# Reading a Minibinder Interface, Substitution by Substitution

A methionine, with its flexible, sulfur-containing side chain, sits on a helix in the binding site of our target, an HTH crp-type domain-containing protein from Bacillota. Facing it is a helical minibinder of 81 residues. All structures and outcomes here are computed predictions, and none has been measured.

Target sequence: MALTSADERFLSETLSFWKDLTQGQKDNLKQIIVRKQFVAGEAMHSGSENCSGLFLLHTGQVRAYIISETGKEITLYRLFERDVCIFSASCMMKNISFDIFVEVEKETEAYLIPTAVFRKLSLESLPAQVFTNNLMASRFSDVMWIMEQALFTSLDKRLAGFLLEQLVIDGNDKLTITHEKIANHLGTAREVVTRMLKYFQMEGMVSLNRGTIDILDEKKLKDLVED

Starting binder: GIAEEFILRAADLLQQHVDPDNRDAQQAFRDFRRAVREREPEEAQRKLNEIIGHALEAMGDPEKVEIARAAVYILLGHAFN

Predicted complex (target, then binder):
């Protein structure tokens, strides 16, 4: 229940405003912040009805996504170690008639700062306000990036770019992500992704095996994205 | 604020797909920007539906347009709070 010195060290390294807090503010946060554990596939946030607060990711990986009117998922962005999930504080966005979902992709450990606590802190600390504004600007940039890709980039180029990004995330040229999950990231159907991957295989860019997509020609994928 | 800048940018991106000689569409985009700048959330939402309709007609790809709509809705929710 009580946070350890290791927990405080993580907070100080993750929250840029921590060093500017009074000792009273730090003590209050250490009493209120809780550790949370999530398994892969679990919802960290599901829509605007529940307002948990800010999650600070210690380990693991989550994705924020939307569901279109046709029922298709599209990933807005992914968060990793030391990232902060702000959309889990959905009550800050009460006037939105639109739901954002946050799903855990790998076993994740996180710290929760309840919304009311963070809101009060932001009223009391200019550095905390700056941190919040910068965090929101970053999330809006991520959302704008997806919008720009959807509007101006062909799906084959988006798939090629996704595979290159996944290569970096996994650190391995044998990708274990499923065609369905790729489709969810790109906002398209699984069979479309499969058809495009078969084309990439015919072109020598990938090899499709059971459970894996092996990157064979990274340069050719990069050339496609840049074309 | 910050959200407004992103919303106006998003409108610019959508408008690039629409024929500049389509006067009804161009007017809808101007009306949308006005509603955003004047902080009129109900009017902005009504005009968003209009510009999305024009973008769909121009692009013919409802999934792309729905992604853009979702992006703008997220931004609008923040702009008026």
């Amino acid at each position: 229940m009580a946070l350890t010195s290791a927990d405080e060290r993580f907070l100080s390294e993750t929250l840029s405003f921590w060093k500017d807090l009074t000792q009273g503010q730090k003590d209050n946060l250490k009493q209120i912040i809780v550790r949370k554990q999530f398994v892969a596939g679990e919802a960290m946030h599901s829509g605007s009805e529940n307002c948990s607060g800010l999650f600070l990711l210690h380990t693991g990986q989550v994705r924020a996504y939307i569901i279109s009117e046709t029922g298709k998922e599209i990933t807005l962005y992914r968060l990793f170690e030391r990232d902060v999930c702000i959309f889990s504080a959905s009550c800050m966005m009460k006037n939105i008639s639109f739901d954002i979902f946050v799903e855990v992709e790998k076993e994740t450990e996180a710290y929760l700062i309840p919304t009311a606590v963070f809101r009060k802190l932001s009223l009391e600390s200019l550095p905390a306000q700056v941190f919040t504004n910068n965090l929101m600007a970053s999330r809006f940039s991520d959302v704008m990036w997806i919008m720009e890709q959807a509007l101006f980039t062909s799906l084959d180029k988006r798939l090629a770019g996704f595979l290159l990004e996944q290569l970096v995330i996994d650190g391995n040229d044998k990708l274990t992500i499923t065609h369905e999950k790729i489709a969810n990231h790109l906002g398209t159907a699984r069979e479309v992704v499969t058809r495009m991957l078969k084309y990439f295989q015919m072109e020598g860019m990938v090899s499709l095996n059971r459970g894996t997509i092996d990157i064979l020609d990274e340069k050719k994928l990069k050339d496609l994205v840049e074309d | 604020g910050i959200a407004e800048e992103f919303i106006l940018r998003a409108a610019d991106l959508l408008q690039q797909h629409v024929d500049p000689d389509n006067r009804d569409a161009q007017q809808a985009f101007r009306d949308f920007r006005r509603a955003v700048r004047e902080r009129e959330p109900e009017e902005a939402q009504r005009k968003l539906n209009e510009i999305i309709g024009h973008a769909l007609e121009a692009m013919g790809d409802p999934e792309k347009v729905e992604i853009a709509r979702a992006a703008v809705y997220i931004l609008l929710g923040h702009a008026f709070n």

That methionine is the target's Met147. Each design below alters the binder and is compared with the running best, initially the starting sequence.

## Y73N

What happens when Tyr73, on binder helix 4, becomes asparagine?

Result: Predicted affinity increases, and Y73N is carried forward. Tyrosine rests against the target's Phe98, whereas the smaller asparagine only grazes it. Elsewhere, binder Asn81 reaches target Met93, while binder Glu66 leaves target Ser68. These shifts do not clearly explain the gain.

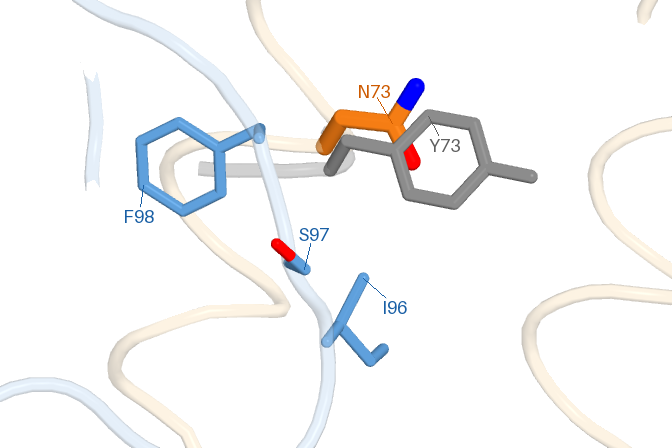
Y73N beside target Ile96, Ser97 and Phe98, with the old side chain gray, the new one orange and target residues blue. In every panel, a dashed line is a polar contact in that particular model; some don't hold up in repeat predictions, and the text doesn't count them.

## E66D

Does shortening the binder's Glu66 to aspartate matter?

Result: The design ranks about the same, so Glu66 stays. This helix 4 position trades packing against the target's Glu69 for its Ser68, and binder Arg9 gains a salt bridge to target Glu148. Either acid leaves a negative charge near Glu69, so any repulsion probably persists.

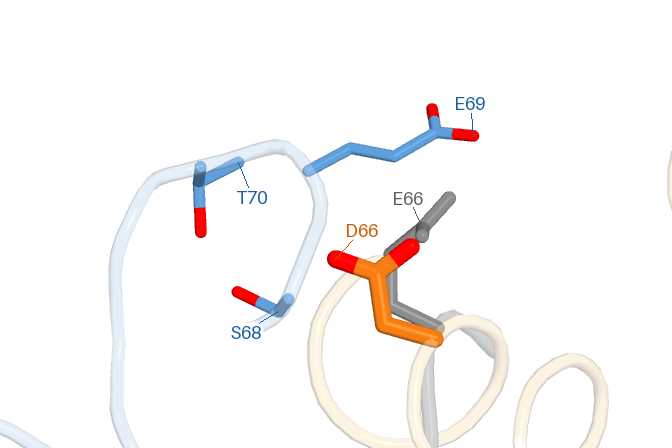
E66D next to target Ser68, Glu69 and Thr70.

## K64R

How does arginine compare with lysine at position 64 of binder helix 4?

Result: It comes out ahead in the prediction, and K64R joins the running best. Lysine simply lies against the target's Ala150. Arginine keeps that contact and hydrogen-bonds to the backbone of target Ala150 and Leu151. Its broad guanidinium group can reach several carbonyl oxygens at once, which likely explains the advantage.

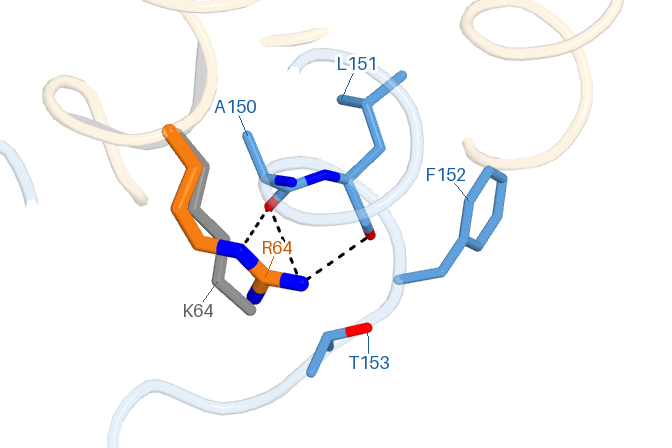
K64R with target Ala150, Leu151, Phe152 and Thr153.

## H17V and N81W

What if His17 on binder helix 1 becomes valine and the terminal Asn81 becomes tryptophan?

Result: Predicted affinity is essentially unchanged, and neither substitution is kept. Valine still meets the target's Phe152 but gives up histidine's packing and backbone hydrogen bond with Leu151. Tryptophan retains target Met93 but loses a hydrogen bond to the backbone of Lys94. New packing elsewhere, including binder Phe6 against target Ala137, may compensate, though the two substitutions cannot be judged separately.

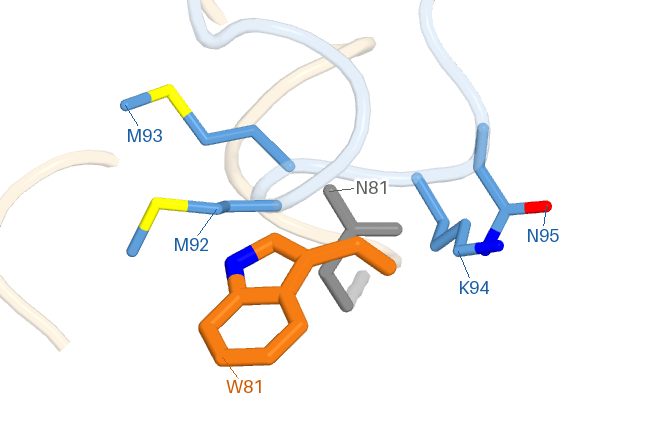
N81W near target Met93, Lys94 and Asn95, with the old binder laid onto the new pose.

## L14Q

What does glutamine do in place of Leu14 on binder helix 1?

Result: The design ranks far lower, and leucine stays. Leu14 nestles against the target's Met147 and Leu151, both hydrophobic. The variant yields no reliable binding pose, so its contacts are unknown, but burying a polar amide against those side chains is plausibly costly.

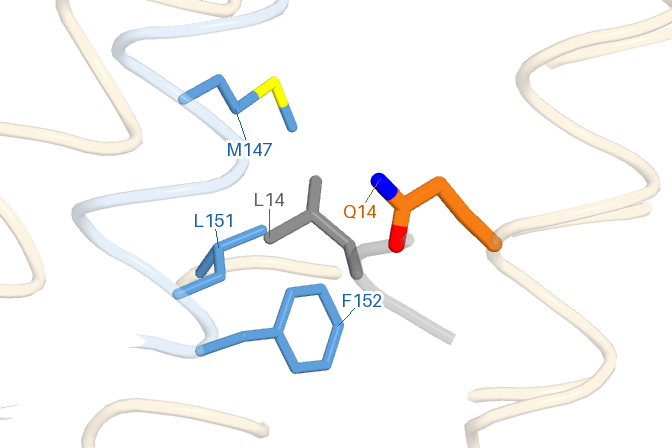
L14Q laid onto the earlier design's pose, beside target Met147, Leu151 and Phe152.

## E66D with Arg64 present

How does aspartate at binder position 66 fare now that the running best carries Arg64?

Result: The ranking again holds about level, and Glu66 remains. Aspartate adds hydrogen bonds to the target's Ser68 and Thr70 but still sits near the negative Glu69. Such bonds may merely replace bonds to water, bringing little net benefit.

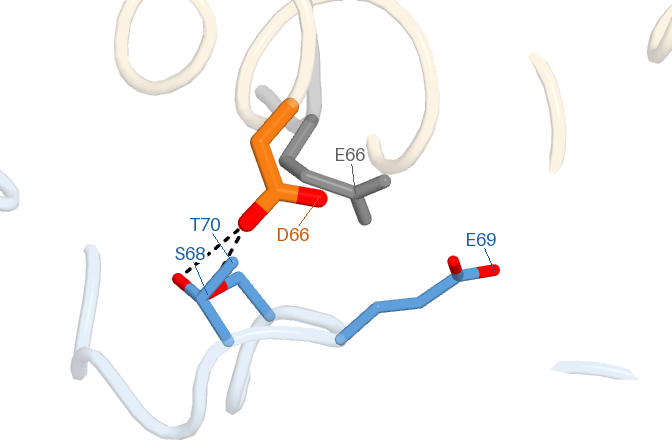
E66D in the Arg64 background, with target Ser68, Glu69 and Thr70.

## H17R and V72A

What follows from pairing arginine at position 17 of binder helix 1 with alanine at position 72 of helix 4?

Result: The pair ranks higher, and both enter the running best. Arginine preserves histidine's hydrogen bond to the target's Leu151 backbone and its contact with Phe152, while alanine touches target Met147 as valine did. Elsewhere, binder Ile2 and Leu13 pick up target Phe140 and Met144 respectively, and binder Glu63 hydrogen-bonds to target Thr188. The binder may be settling differently, but neither substitution can take the credit alone.

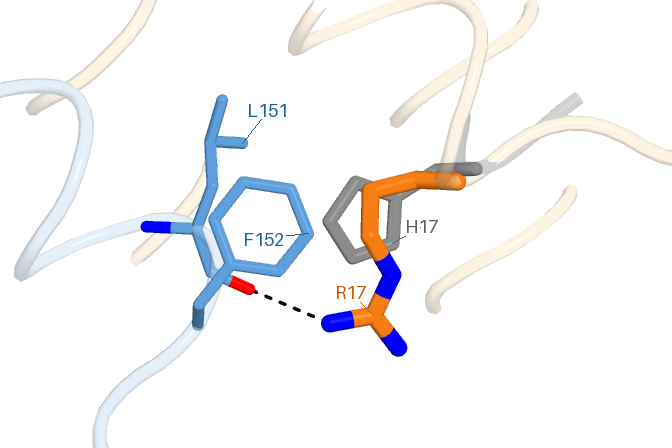
H17R alongside target Leu151 and Phe152.

## A68T

How does the design respond when Ala68 on binder helix 4 becomes threonine?

Result: Predicted affinity decreases, so alanine is retained. Both residues contact the target's Met147 and Leu151, but with threonine, binder Ala72 loses touch with Met147. A branched, partly polar side chain may crowd a snug hydrophobic spot.

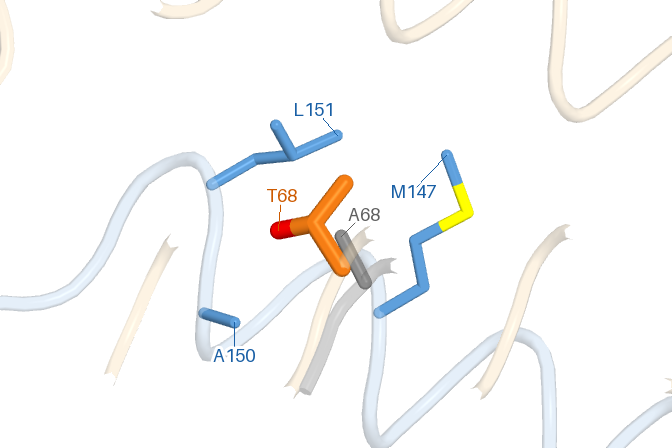
A68T facing target Met147, Ala150 and Leu151.

## I74F

What changes when phenylalanine replaces Ile74 on binder helix 4?

Result: This design comes out ahead in the prediction and becomes the running best. Isoleucine contacts the target's Ile66, Leu76, Phe98 and Val143. Phenylalanine lets go of Ile66, keeps the others, and adds Phe87, Ile100 and Phe140. The larger ring appears to fill this hydrophobic, aromatic-rich pocket more completely.

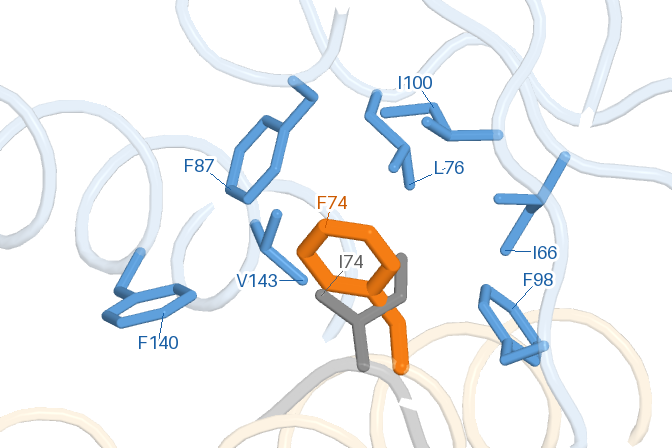
I74F among target Ile66, Leu76, Phe87, Phe98, Ile100, Phe140 and Val143.

## R64K

What if the binder's Arg64 returns to lysine?

Result: The reversal ranks lower, and Arg64 stays. Lysine leans on the target's Ala150 but makes neither backbone hydrogen bond. It also avoids arginine's close approach to the positively charged target Arg158, so those bonds seem to outweigh any repulsion.

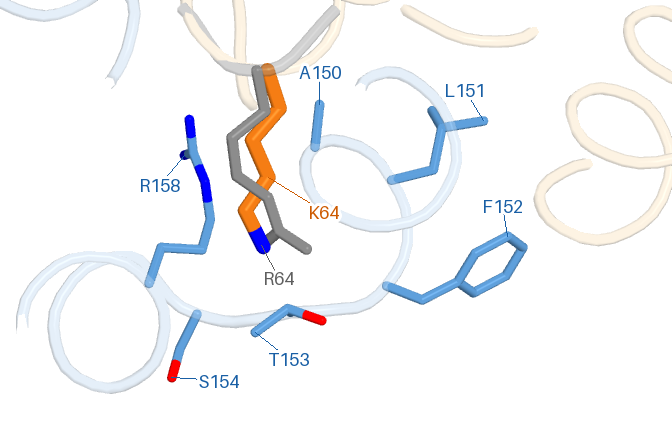
R64K with target Ala150, Leu151 and Arg158 among the surrounding residues.

## L75R

How does arginine fare in place of Leu75 on binder helix 4?

Result: Predicted affinity decreases sharply, and the substitution is dropped. Leucine sits against the target's Phe140, Val143 and Met144. The arginine variant cannot be placed on the target with confidence. A likely reason is the cost of bringing a long, charged side chain into that nonpolar patch.

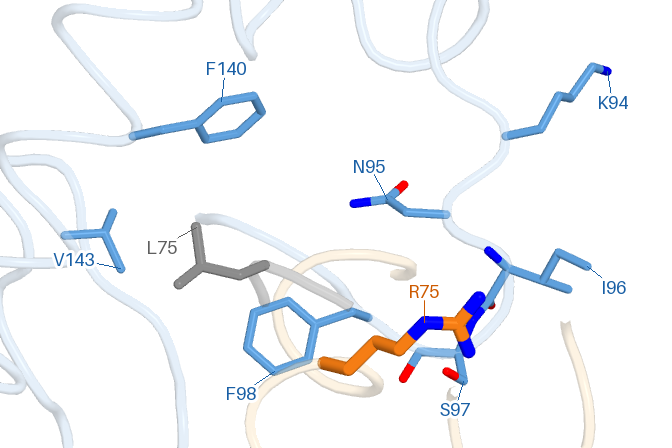
L75R laid onto the earlier design's pose, near target Phe98, Phe140 and Val143.

## E63Y

What is the effect of swapping Glu63, on binder helix 4, for tyrosine?

Result: Tyrosine comes out behind in the prediction and is not kept. Glutamate forms a salt bridge with the target's Lys72 and a hydrogen bond with its Thr188. The neutral ring makes neither and only brushes target Gly187 and Thr188.

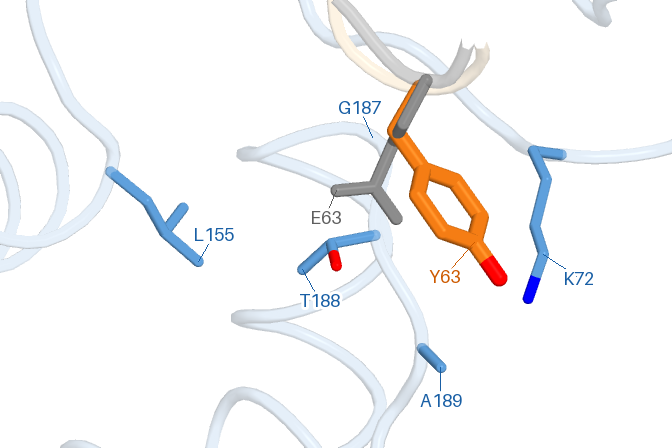
E63Y near target Lys72, Gly187 and Thr188.

## E63T

And threonine, a small polar residue, at the same binder position?

Result: It also ranks lower, leaving Glu63 in place. Threonine has only glancing contact with the target's Lys72, Gly187 and Thr188. Its hydroxyl could form hydrogen bonds, but the side chain is uncharged and probably too short.

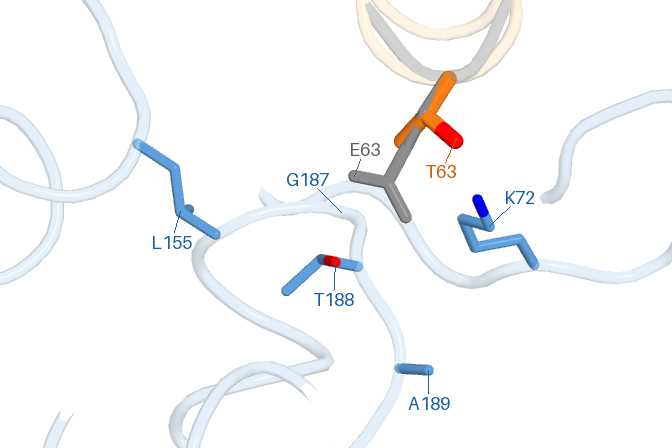
E63T beside target Lys72, Gly187 and Thr188.

## E63R

What about arginine at binder position 63?

Result: Predicted affinity decreases, and the running best is unchanged. Arginine reaches the target's Thr188 without hydrogen-bonding to it and puts a positive charge near target Lys72. Binder Ala68 also loses contact with target Met147. Together, the replacements suggest that this position benefits from glutamate's combination of reach and negative charge.

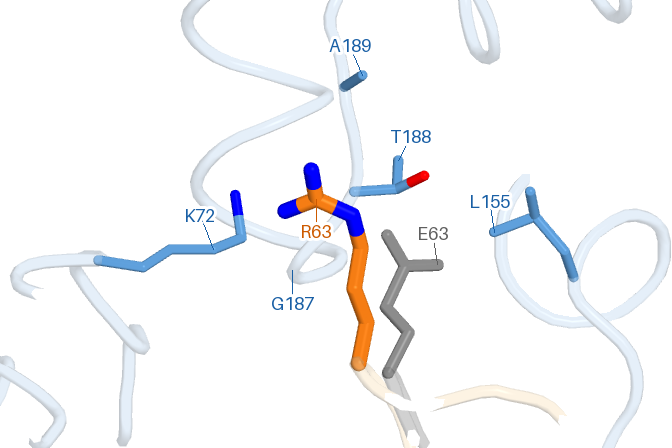
E63R with target Lys72, Gly187 and Thr188.

## M59H and F74Y

What happens when Met59 on binder helix 3 becomes histidine and Phe74 on helix 4 becomes tyrosine?

Result: The design comes out far behind in the prediction, and both substitutions are discarded. Methionine packs against the target's Leu151, which histidine scarcely reaches. Tyrosine stays in the pocket but loses target Phe87 and Phe98. Each substitution adds polarity at a hydrophobic contact, so either or both could be responsible.

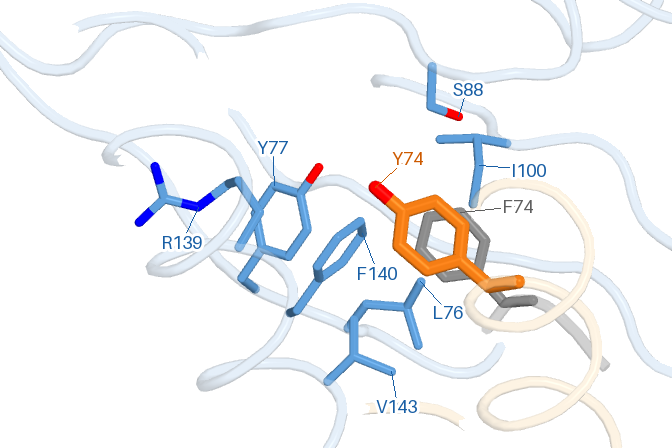
F74Y among target Leu76, Ile100, Phe140 and Val143.

## The overall best: H17R, K64R, V72A, Y73N and I74F

The best design carries these five substitutions, ranks far higher than the start and has a confidently predicted interface.

Final binder: GIAEEFILRAADLLQQRVDPDNRDAQQAFRDFRRAVREREPEEAQRKLNEIIGHALEAMGDPERVEIARAAANFLLGHAFN

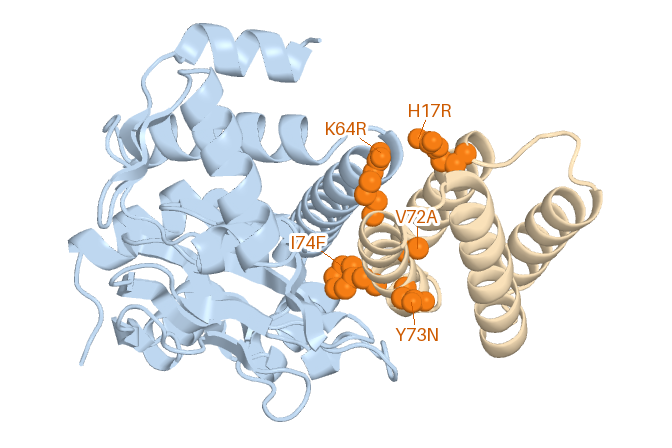
The final complex, with the target pale blue, the binder pale orange and side chains that differ from the start as orange spheres.

## What this target wants

The predictions favor a hydrophobic face, built mainly from binder helices 1 and 4, against the target's Phe140, Met144, Met147 and Leu151. On the binder, that means leucines at 14 and 75, a small alanine at 68 and a pocket-filling phenylalanine at 74.

Around that core, they favor polar residues with specific partners: binder Arg64 for the target backbone at Ala150 and Leu151, and binder Glu63 for target Lys72 and Thr188. Asparagine outranks tyrosine at binder position 73 for unclear reasons, Arg17 and Ala72 are supported only as a pair, and position 66 accepts either acid.

The predictions disfavor polar or charged side chains in the hydrophobic core, threonine at binder position 68, and replacements that give up the polar bonds at 63 or 64.